# A nanobody against an actinomycete phosphotransferase domain protein

The target was an aminoglycoside phosphotransferase domain-containing protein from Actinomycetes, or possibly one domain of it.

Target sequence: MNLAELARVLELIGIAPQVLALGGHADYSWCVEQAADGSWEVYWLERGNKNSLVRLNTETDACHQLLGRLAYSQLLAGAIRPASAPTS

The site comprised a helical face bearing Ala4, Ala7, Arg8, Glu11 and Leu12, a loop around Pro17 and Gln18, a strand from Leu20 to Leu22, and a further loop leading through His25 and Ala26 toward Ser29.

Starting nanobody: QVQLVETGGGLVQPGGSLRLSCTASGFNFEYYIMNWVRQAPGKGLEWLSGISLLGLVTSYADSVKGRFTISRDNAKNTLYLQMNSLQPDDTAVYFCARSSIYRVTPNPGYLDYWGQGTQVTVSS

Modelled complex:
Amino acid sequence: MNLAELARVLELIGIAPQVLALGGHADYSWCVEQAADGSWEVYWLERGNKNSLVRLNTETDACHQLLGRLAYSQLLAGAIRPASAPTS
Amino acid sequence: QVQLVETGGGLVQPGGSLRLSCTASGFNFEYYIMNWVRQAPGKGLEWLSGISLLGLVTSYADSVKGRFTISRDNAKNTLYLQMNSLQPDDTAVYFCARSSIYRVTPNPGYLDYWGQGTQVTVSS
Repeated sequence: MNLAELARVLELIGIAPQVLALGGHADYSWCVEQAADGSWEVYWLERGNKNSLVRLNTETDACHQLLGRLAYSQLLAGAIRPASAPTS
Repeated sequence: QVQLVETGGGLVQPGGSLRLSCTASGFNFEYYIMNWVRQAPGKGLEWLSGISLLGLVTSYADSVKGRFTISRDNAKNTLYLQMNSLQPDDTAVYFCARSSIYRVTPNPGYLDYWGQGTQVTVSS
């Protein structure tokens, strides 16, 4: 999974692109970007502070990390509904 | 090579309508947030509208909300702006522009590639 695929999936699950900065950073946004040392950072930027920062080795892992976090949030908020008749 | 080409500009009377098109090439159009920006004579850049990758989320500047509609056809690599109820102060060069990040924002500093622009003139 790359940033473009992540952006598409986040749109499908109802994440507003106004709160994202994939491939960069912006205040009051979930950011995913590659740091100078080659690691991938995932964080919420607020007033210049990186909140809930996680560092990962690959773009794929960073994308999955943010997707998992935001998909869980959307499920709890009822923006994503269970598929009919899940068998587990 | 990234290219964006606007068409559909022209002269229209007050209260009239125009539909602008922007054809994209040299990149995977469906993977980018796209925007419309205008520049009136002697004025700075004014962001007008942005549209998400799948077209499910749109955003508008207050000055055009309710009169302008952004849309995209990813199969045709084309961005559109439907402009209704045009007034003389809508006279400007209209640009389509690609976002450099995956964020819908009115900040033109995040727009990395621009078209040549198409002139829209609203006059009797």

Residues are numbered sequentially along each chain, with no antibody scheme. The nanobody's CDR1 and CDR2 loops mainly faced the helix, while CDR3 lay along the strand and its flanking loops. All structures and binding outcomes here were computed by a prediction model, and none was measured.

## Around the target's Glu11 and Pro17

Given Ser52Asn in CDR2, the model expected greatly diminished binding. The serine had hydrogen-bonded to the target's Glu11, and the mutant could not be placed reliably, so there were no new contacts to inspect. Asparagine can also donate a hydrogen bond, but its larger amide may not have fitted where a hydroxyl did. The starting nanobody remained the working design.

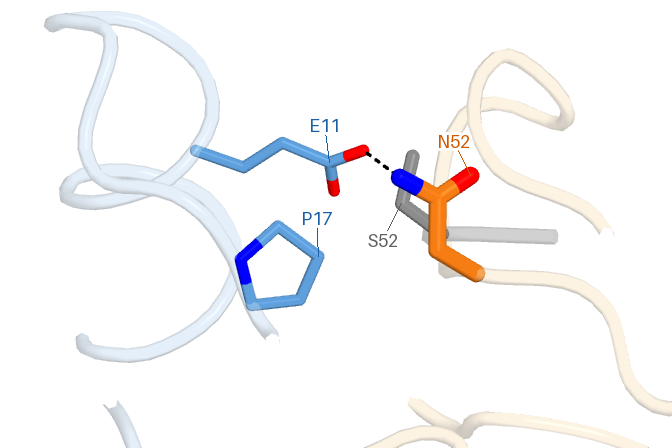
Ser52Asn, with the old side chain in gray, the new one in orange, and the target's Glu11 and Pro17 in blue. These views use one predicted model apiece and draw its polar contacts as dashes; the text goes by what most predictions agree on, which may be fewer bonds.

Val104Ile in CDR3 came out as a probable improvement, and a large one. Valine had simply rested against the target's Pro17. Isoleucine kept that contact, reached the target's Gln18 and formed a main-chain hydrogen bond with Pro17. Nearby, the binder's Tyr102 exchanged the target's Leu3 and Ala4 for Pro17 and Leu20. One extra carbon may therefore have helped seat the whole loop. Ile104 entered the working design.

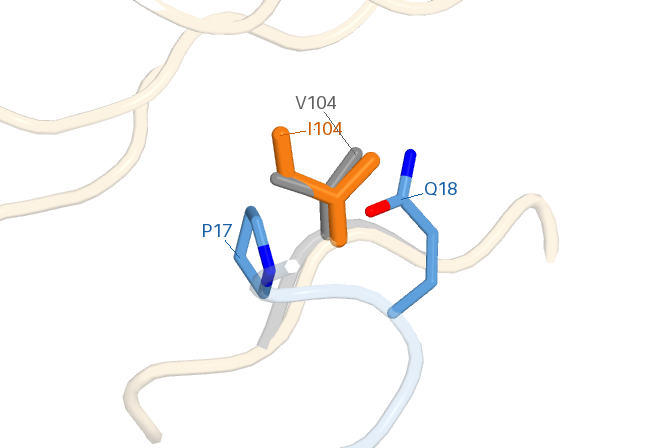
Val104Ile beside the target's Pro17 and Gln18.

Applied together, Tyr31Asn in CDR1 and Val57Leu in CDR2 were predicted to benefit binding. Asn31 kept the tyrosine's contact with the target's Ala4 and hydrogen-bonded to its Arg8. Leu57 still touched the target's Pro17 but, being longer than valine, also reached Glu11, and the binder's Ser59 gained a hydrogen bond to the target's Gln18. Either change could have been responsible, and both were carried forward.

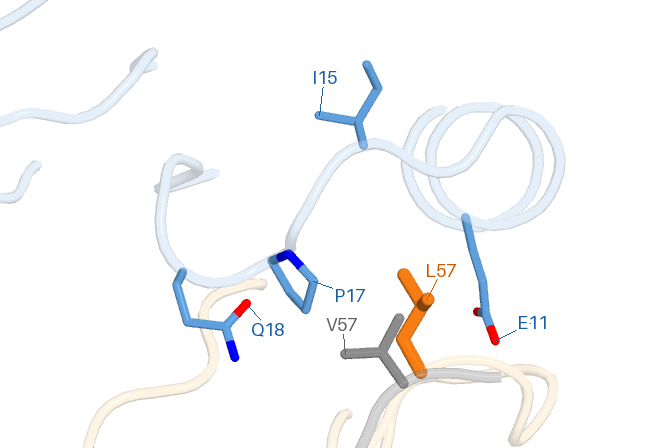
Val57Leu among the target's Glu11, Ile15, Pro17 and Gln18.

With Leu56Tyr and Leu57Tyr made in CDR2, recognition of the target was expected to deteriorate. Both tyrosines kept the leucines' contacts. Tyr56 added the target's Leu12, while Tyr57 spread across its Gly14, Ile15 and Ala16 and hydrogen-bonded to the Gly14 backbone. However, the binder's Ser52, Ser59 and Tyr102 each lost an interaction, suggesting that the rings gained surface at their neighbours' expense. The leucines stayed.

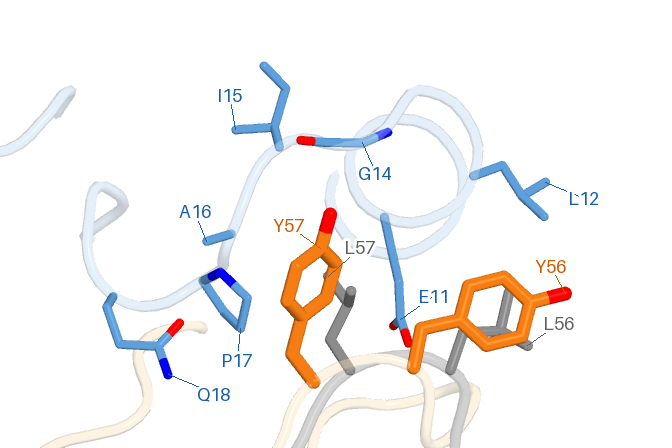
Leu56Tyr and Leu57Tyr with the target's Glu11, Leu12 and Gly14 through Gln18.

## CDR3 along the target's strand

For Arg103Lys, the model anticipated improved binding. Like arginine, lysine lay against the target's Leu20 and Ala26 and hydrogen-bonded to its Ser29 and Gln18 backbone. It gave up a bond to the Leu20 backbone, while the binder's Tyr110 gained contact with Ala26. These small differences did not clearly explain the gain, though a compact amine may have suited the space better than a broad guanidinium. Lys103 was adopted.

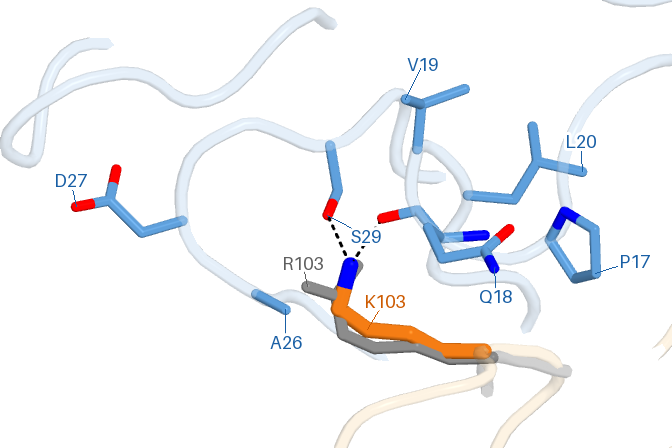
Arg103Lys with the target's Gln18, Leu20, Ala26 and Ser29.

Tyr102Pro registered as a probable impairment, and a severe one. The tyrosine had touched the target's Ala7, Pro17, Leu20 and Leu22, and its main chain had hydrogen-bonded to that of Leu22. The mutant yielded no trustworthy arrangement of the complex. Proline lacks both the aromatic ring and a backbone NH, and it constrains the loop, any of which could have mattered. Tyr102 was retained.

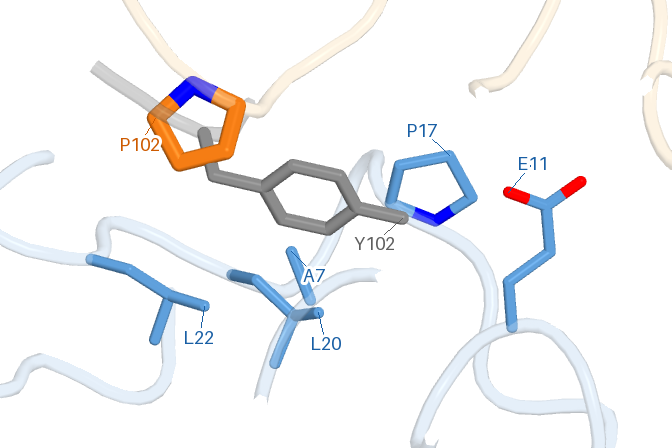
Tyr102Pro with the target's Ala7, Glu11, Pro17, Leu20 and Leu22.

In this binder, Ser59Tyr in CDR2 with Ile104Arg in CDR3 was predicted to be highly detrimental. Tyr59 leaned on the target's Gln18 without the serine's hydrogen bond. Arg104 still touched the target's Pro17 but lost the main-chain bond, and the binder's Ile101 and Lys103 lost packing too. CDR3 appeared to have loosened, although the cost could not be assigned to either change alone. Neither was kept.

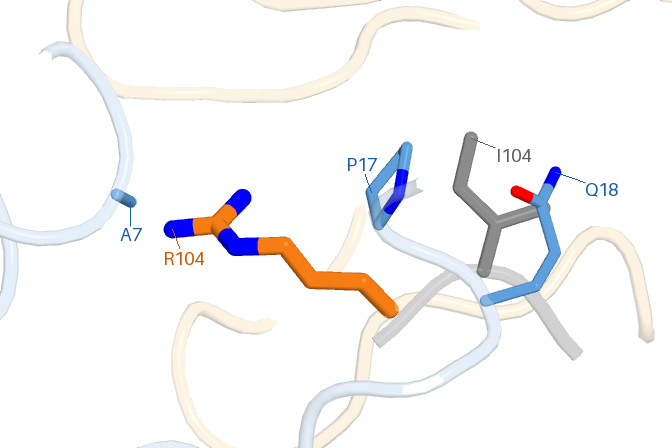
Ile104Arg with the target's Ala7, Pro17 and Gln18.

## The helical face and the Pro17 loop

After Asn31Glu in CDR1 and Leu56Phe in CDR2, recognition was expected to continue essentially unaltered. Glu31 stayed against the target's Ala4 but lost the hydrogen bond to Arg8, forming no salt bridge despite its charge. Phe56 kept the leucine's interactions with the target's Glu11 and added Leu12. The effects may have cancelled, or both may have been small. The working design stood.

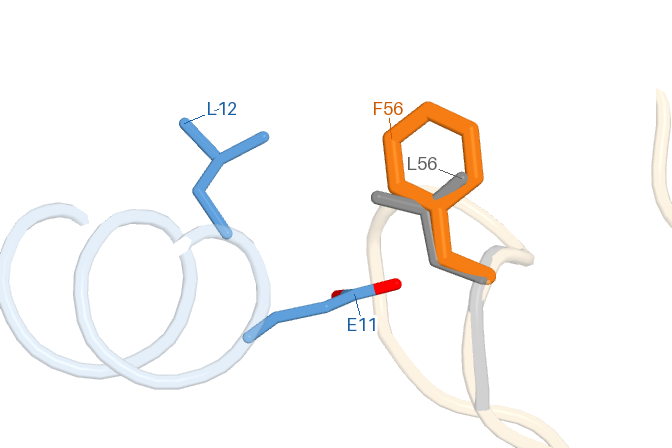
Leu56Phe beside the target's Glu11 and Leu12.

Given Ile104Asn in CDR3, the model expected weaker binding. Asparagine preserved both the packing and the main-chain bond with the target's Pro17 and also touched Gln18, while the binder's Tyr110 lost its hydrogen bond to the target's His25. The Pro17 bond was thus apparently not the whole story, and isoleucine's nonpolar bulk against the proline ring probably mattered as well. Ile104 remained.

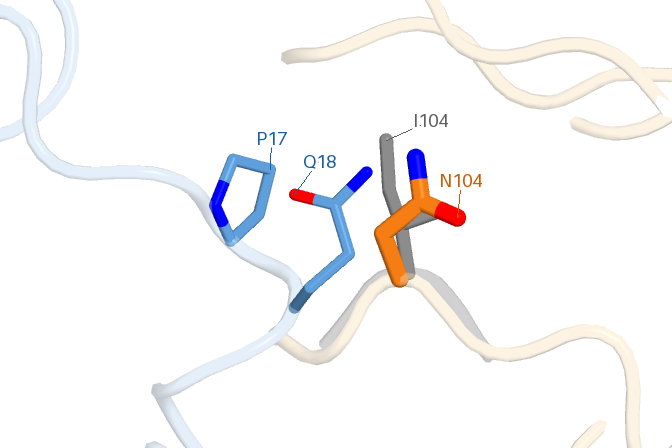
Ile104Asn next to the target's Pro17 and Gln18.

Leu53Asn in CDR2 was a probable wash in the model. The leucine's packing against the target's Arg8 disappeared, but the hydrogen bond from its backbone to the target's Glu11 survived. This position seemed to contribute mostly through its main chain. The change was not taken up.

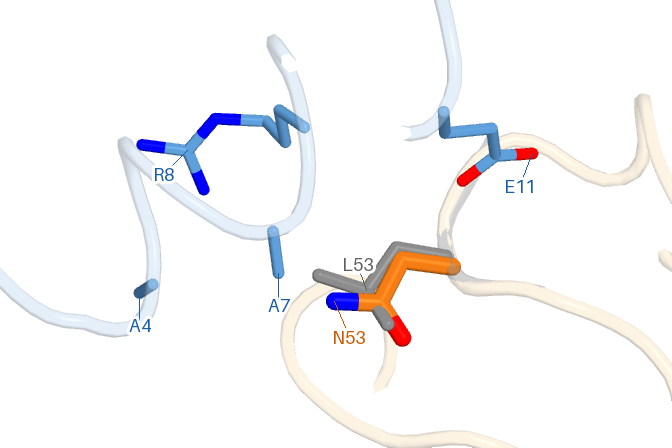
Leu53Asn with the target's Ala4, Ala7, Arg8 and Glu11.

## The loop bearing His25 and Ala26

Introduced together, Gly55Tyr in CDR2 and Tyr110Gln in CDR3 were predicted to harm binding badly. Tyr55 kept the glycine's backbone bond to the target's Glu11. Tyr110 had bonded to the target's His25 backbone and rested on Ala26, whereas glutamine found no lasting partner. That loss was the visible explanation, but replacing a glycine can also strain a turn, and this mutant did not separate the two. Both changes were dropped.

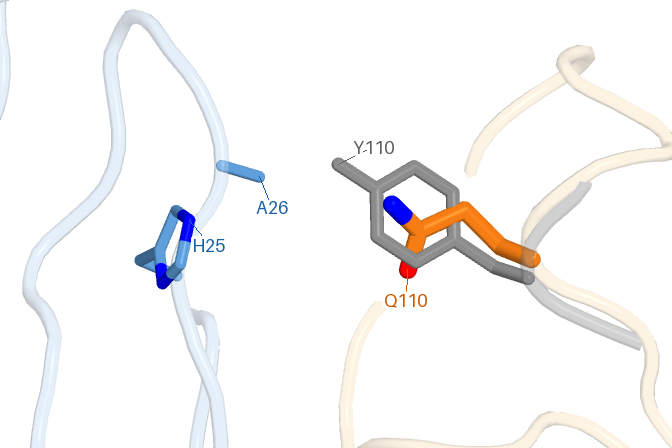
Tyr110Gln with the target's His25 and Ala26.

With Lys103Leu and Ile104Ser in CDR3, recognition was expected to deteriorate sharply. Leucine, having no side-chain donor, lost the lysine's bonds to the target's Gln18 and Ser29, and it touched Ala26 but no longer Leu20. Ser104 retained the interactions with the target's Pro17 and added packing and a hydrogen bond with Gln18. The pair had reversed a polar and a nonpolar position, and either mismatch could have been costly. The working design was unchanged.

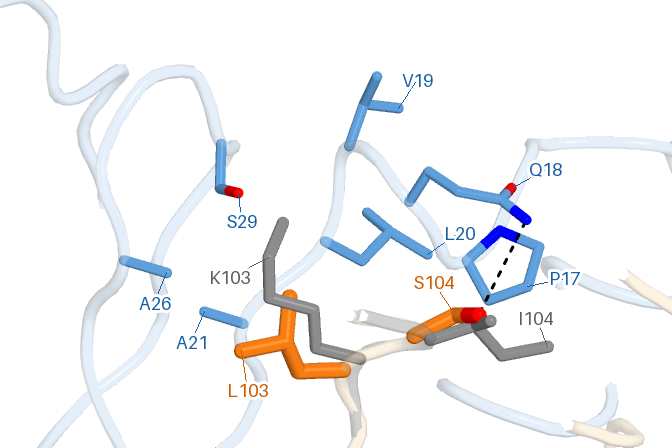
Lys103Leu and Ile104Ser with the target's Pro17, Gln18, Leu20, Ala26 and Ser29.

## Along the target's helix

For Leu56Lys in CDR2, the model expected much the same binding. Lysine maintained the leucine's backbone bond and packing with the target's Glu11 and also reached Leu12, as phenylalanine had. Tolerance of such different side chains suggested that the main chain did most of the work here. Leu56 was left in place.

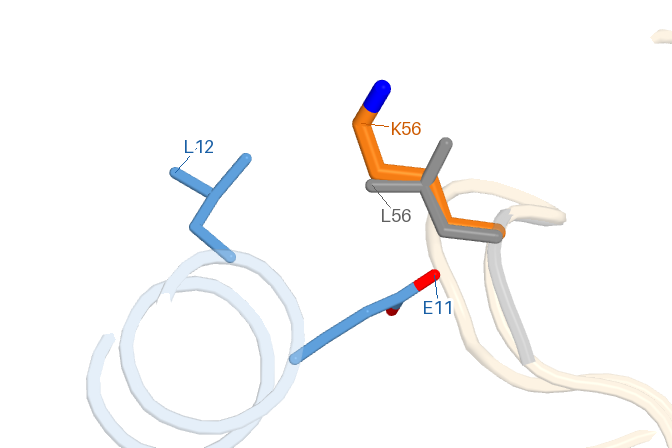
Leu56Lys beside the target's Glu11 and Leu12.

Ser52Lys with Leu54Ala in CDR2 amounted to a probable heavy impairment. Ser52 had hydrogen-bonded to the target's Glu11, and Leu54 had covered its Arg8, Glu11 and Leu12. The model found no dependable placement for the mutant. Lysine complements glutamate in charge but, like asparagine earlier, may have been too large, while alanine would have removed much of the leucine's packing surface. Their shares were unresolved, and neither was carried forward.

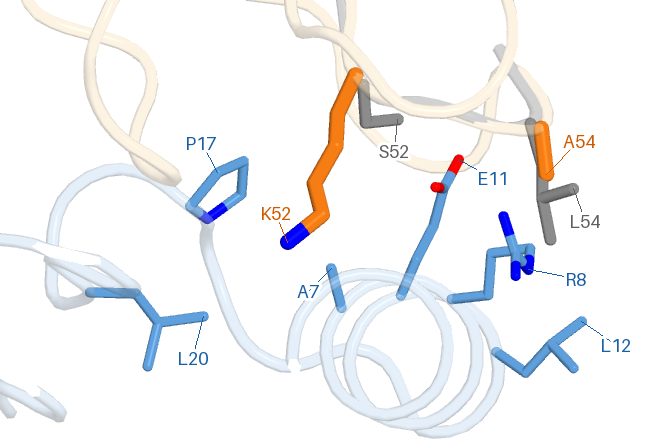
Ser52Lys and Leu54Ala laid onto the working design's pose, with the target's Arg8, Glu11, Leu12 and Pro17.

Applied to CDR1, Asn31Asp was predicted to be neutral for binding. Aspartate kept the contact with the target's Ala4 and turned the hydrogen bond with its Arg8 into a salt bridge. The cost of stripping water from the charges may have offset their attraction. Asn31 stayed.

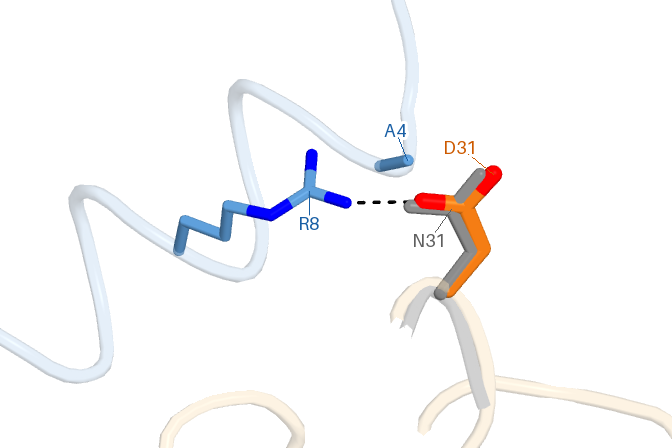
Asn31Asp with the target's Ala4 and Arg8.

Once Tyr102Met and Tyr110Val were made in CDR3, recognition was expected to decline. Met102 kept the packing and main-chain bond with the target's Leu22 but exchanged Ala7, Pro17 and Leu20 for Leu3 and Ala4. Val110 lost the tyrosine's hold on the target's His25 and Ala26, and the binder's Ile101 came away from the target's Ala21 and Gly23. Either missing ring could have weakened the predicted fit, and the mutant was set aside.

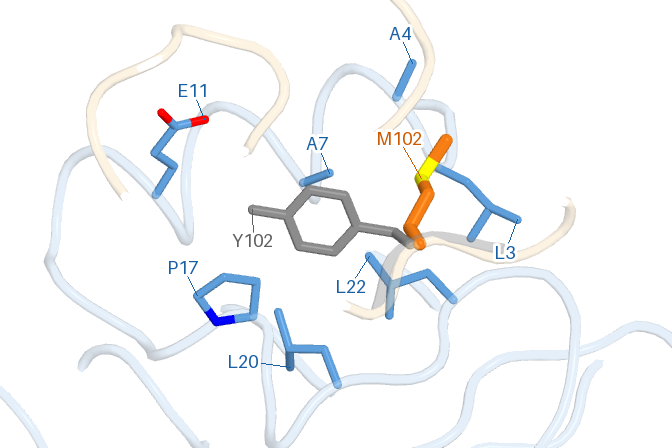
Tyr102Met with the target's Leu3, Ala4, Ala7, Pro17, Leu20 and Leu22.

## The interface as a whole

The best design in the series carried Tyr31Asn, Val57Leu, Arg103Lys and Val104Ile. Its predicted binding was far better than the starting nanobody's, and its interface was modelled with confidence.

Final sequence: QVQLVETGGGLVQPGGSLRLSCTASGFNFENYIMNWVRQAPGKGLEWLSGISLLGLLTSYADSVKGRFTISRDNAKNTLYLQMNSLQPDDTAVYFCARSSIYKITPNPGYLDYWGQGTQVTVSS

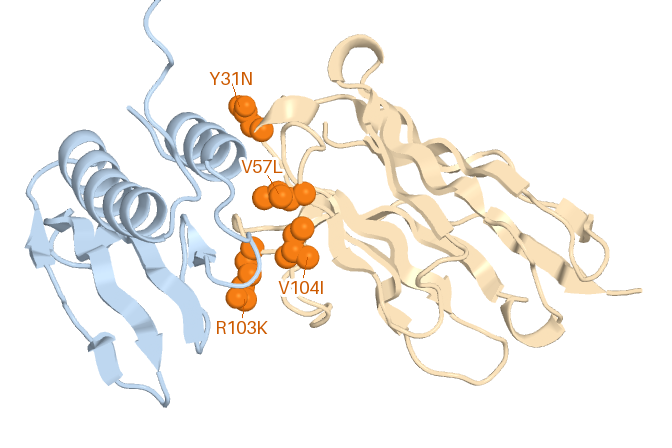
The whole final complex, with the target in pale blue, the binder in pale orange, and side chains that differ from the start as orange spheres.

The predictions favored a CDR3 fitted closely to the target's strand and loops. That meant a nonpolar isoleucine at binder position 104 against the target's Pro17, and a lysine at 103 donating hydrogen bonds to its Gln18 backbone and Ser29. Tyrosine was favored at 102, spanning helix and strand, and at 110 beside the target's His25, although 110 was only ever changed in pairs.

In CDR2, they favored a small hydroxyl at 52 and a backbone from 53 to 56 gathered around the target's Glu11. Leu54, Gly55, Leu57 and Ser59 belonged to this arrangement, though none was tested alone. Binder positions 53 and 56 allowed more freedom, and 31 in CDR1 accepted asparagine or aspartate about equally.

The predictions argued against larger side chains at 52, proline at 102, polar or charged residues at 104, and paired tyrosines at 56 and 57. Added contact area or a complementary charge did not suffice, and the favored designs preserved the main-chain hydrogen bonds to the target's Glu11, Pro17 and Leu22.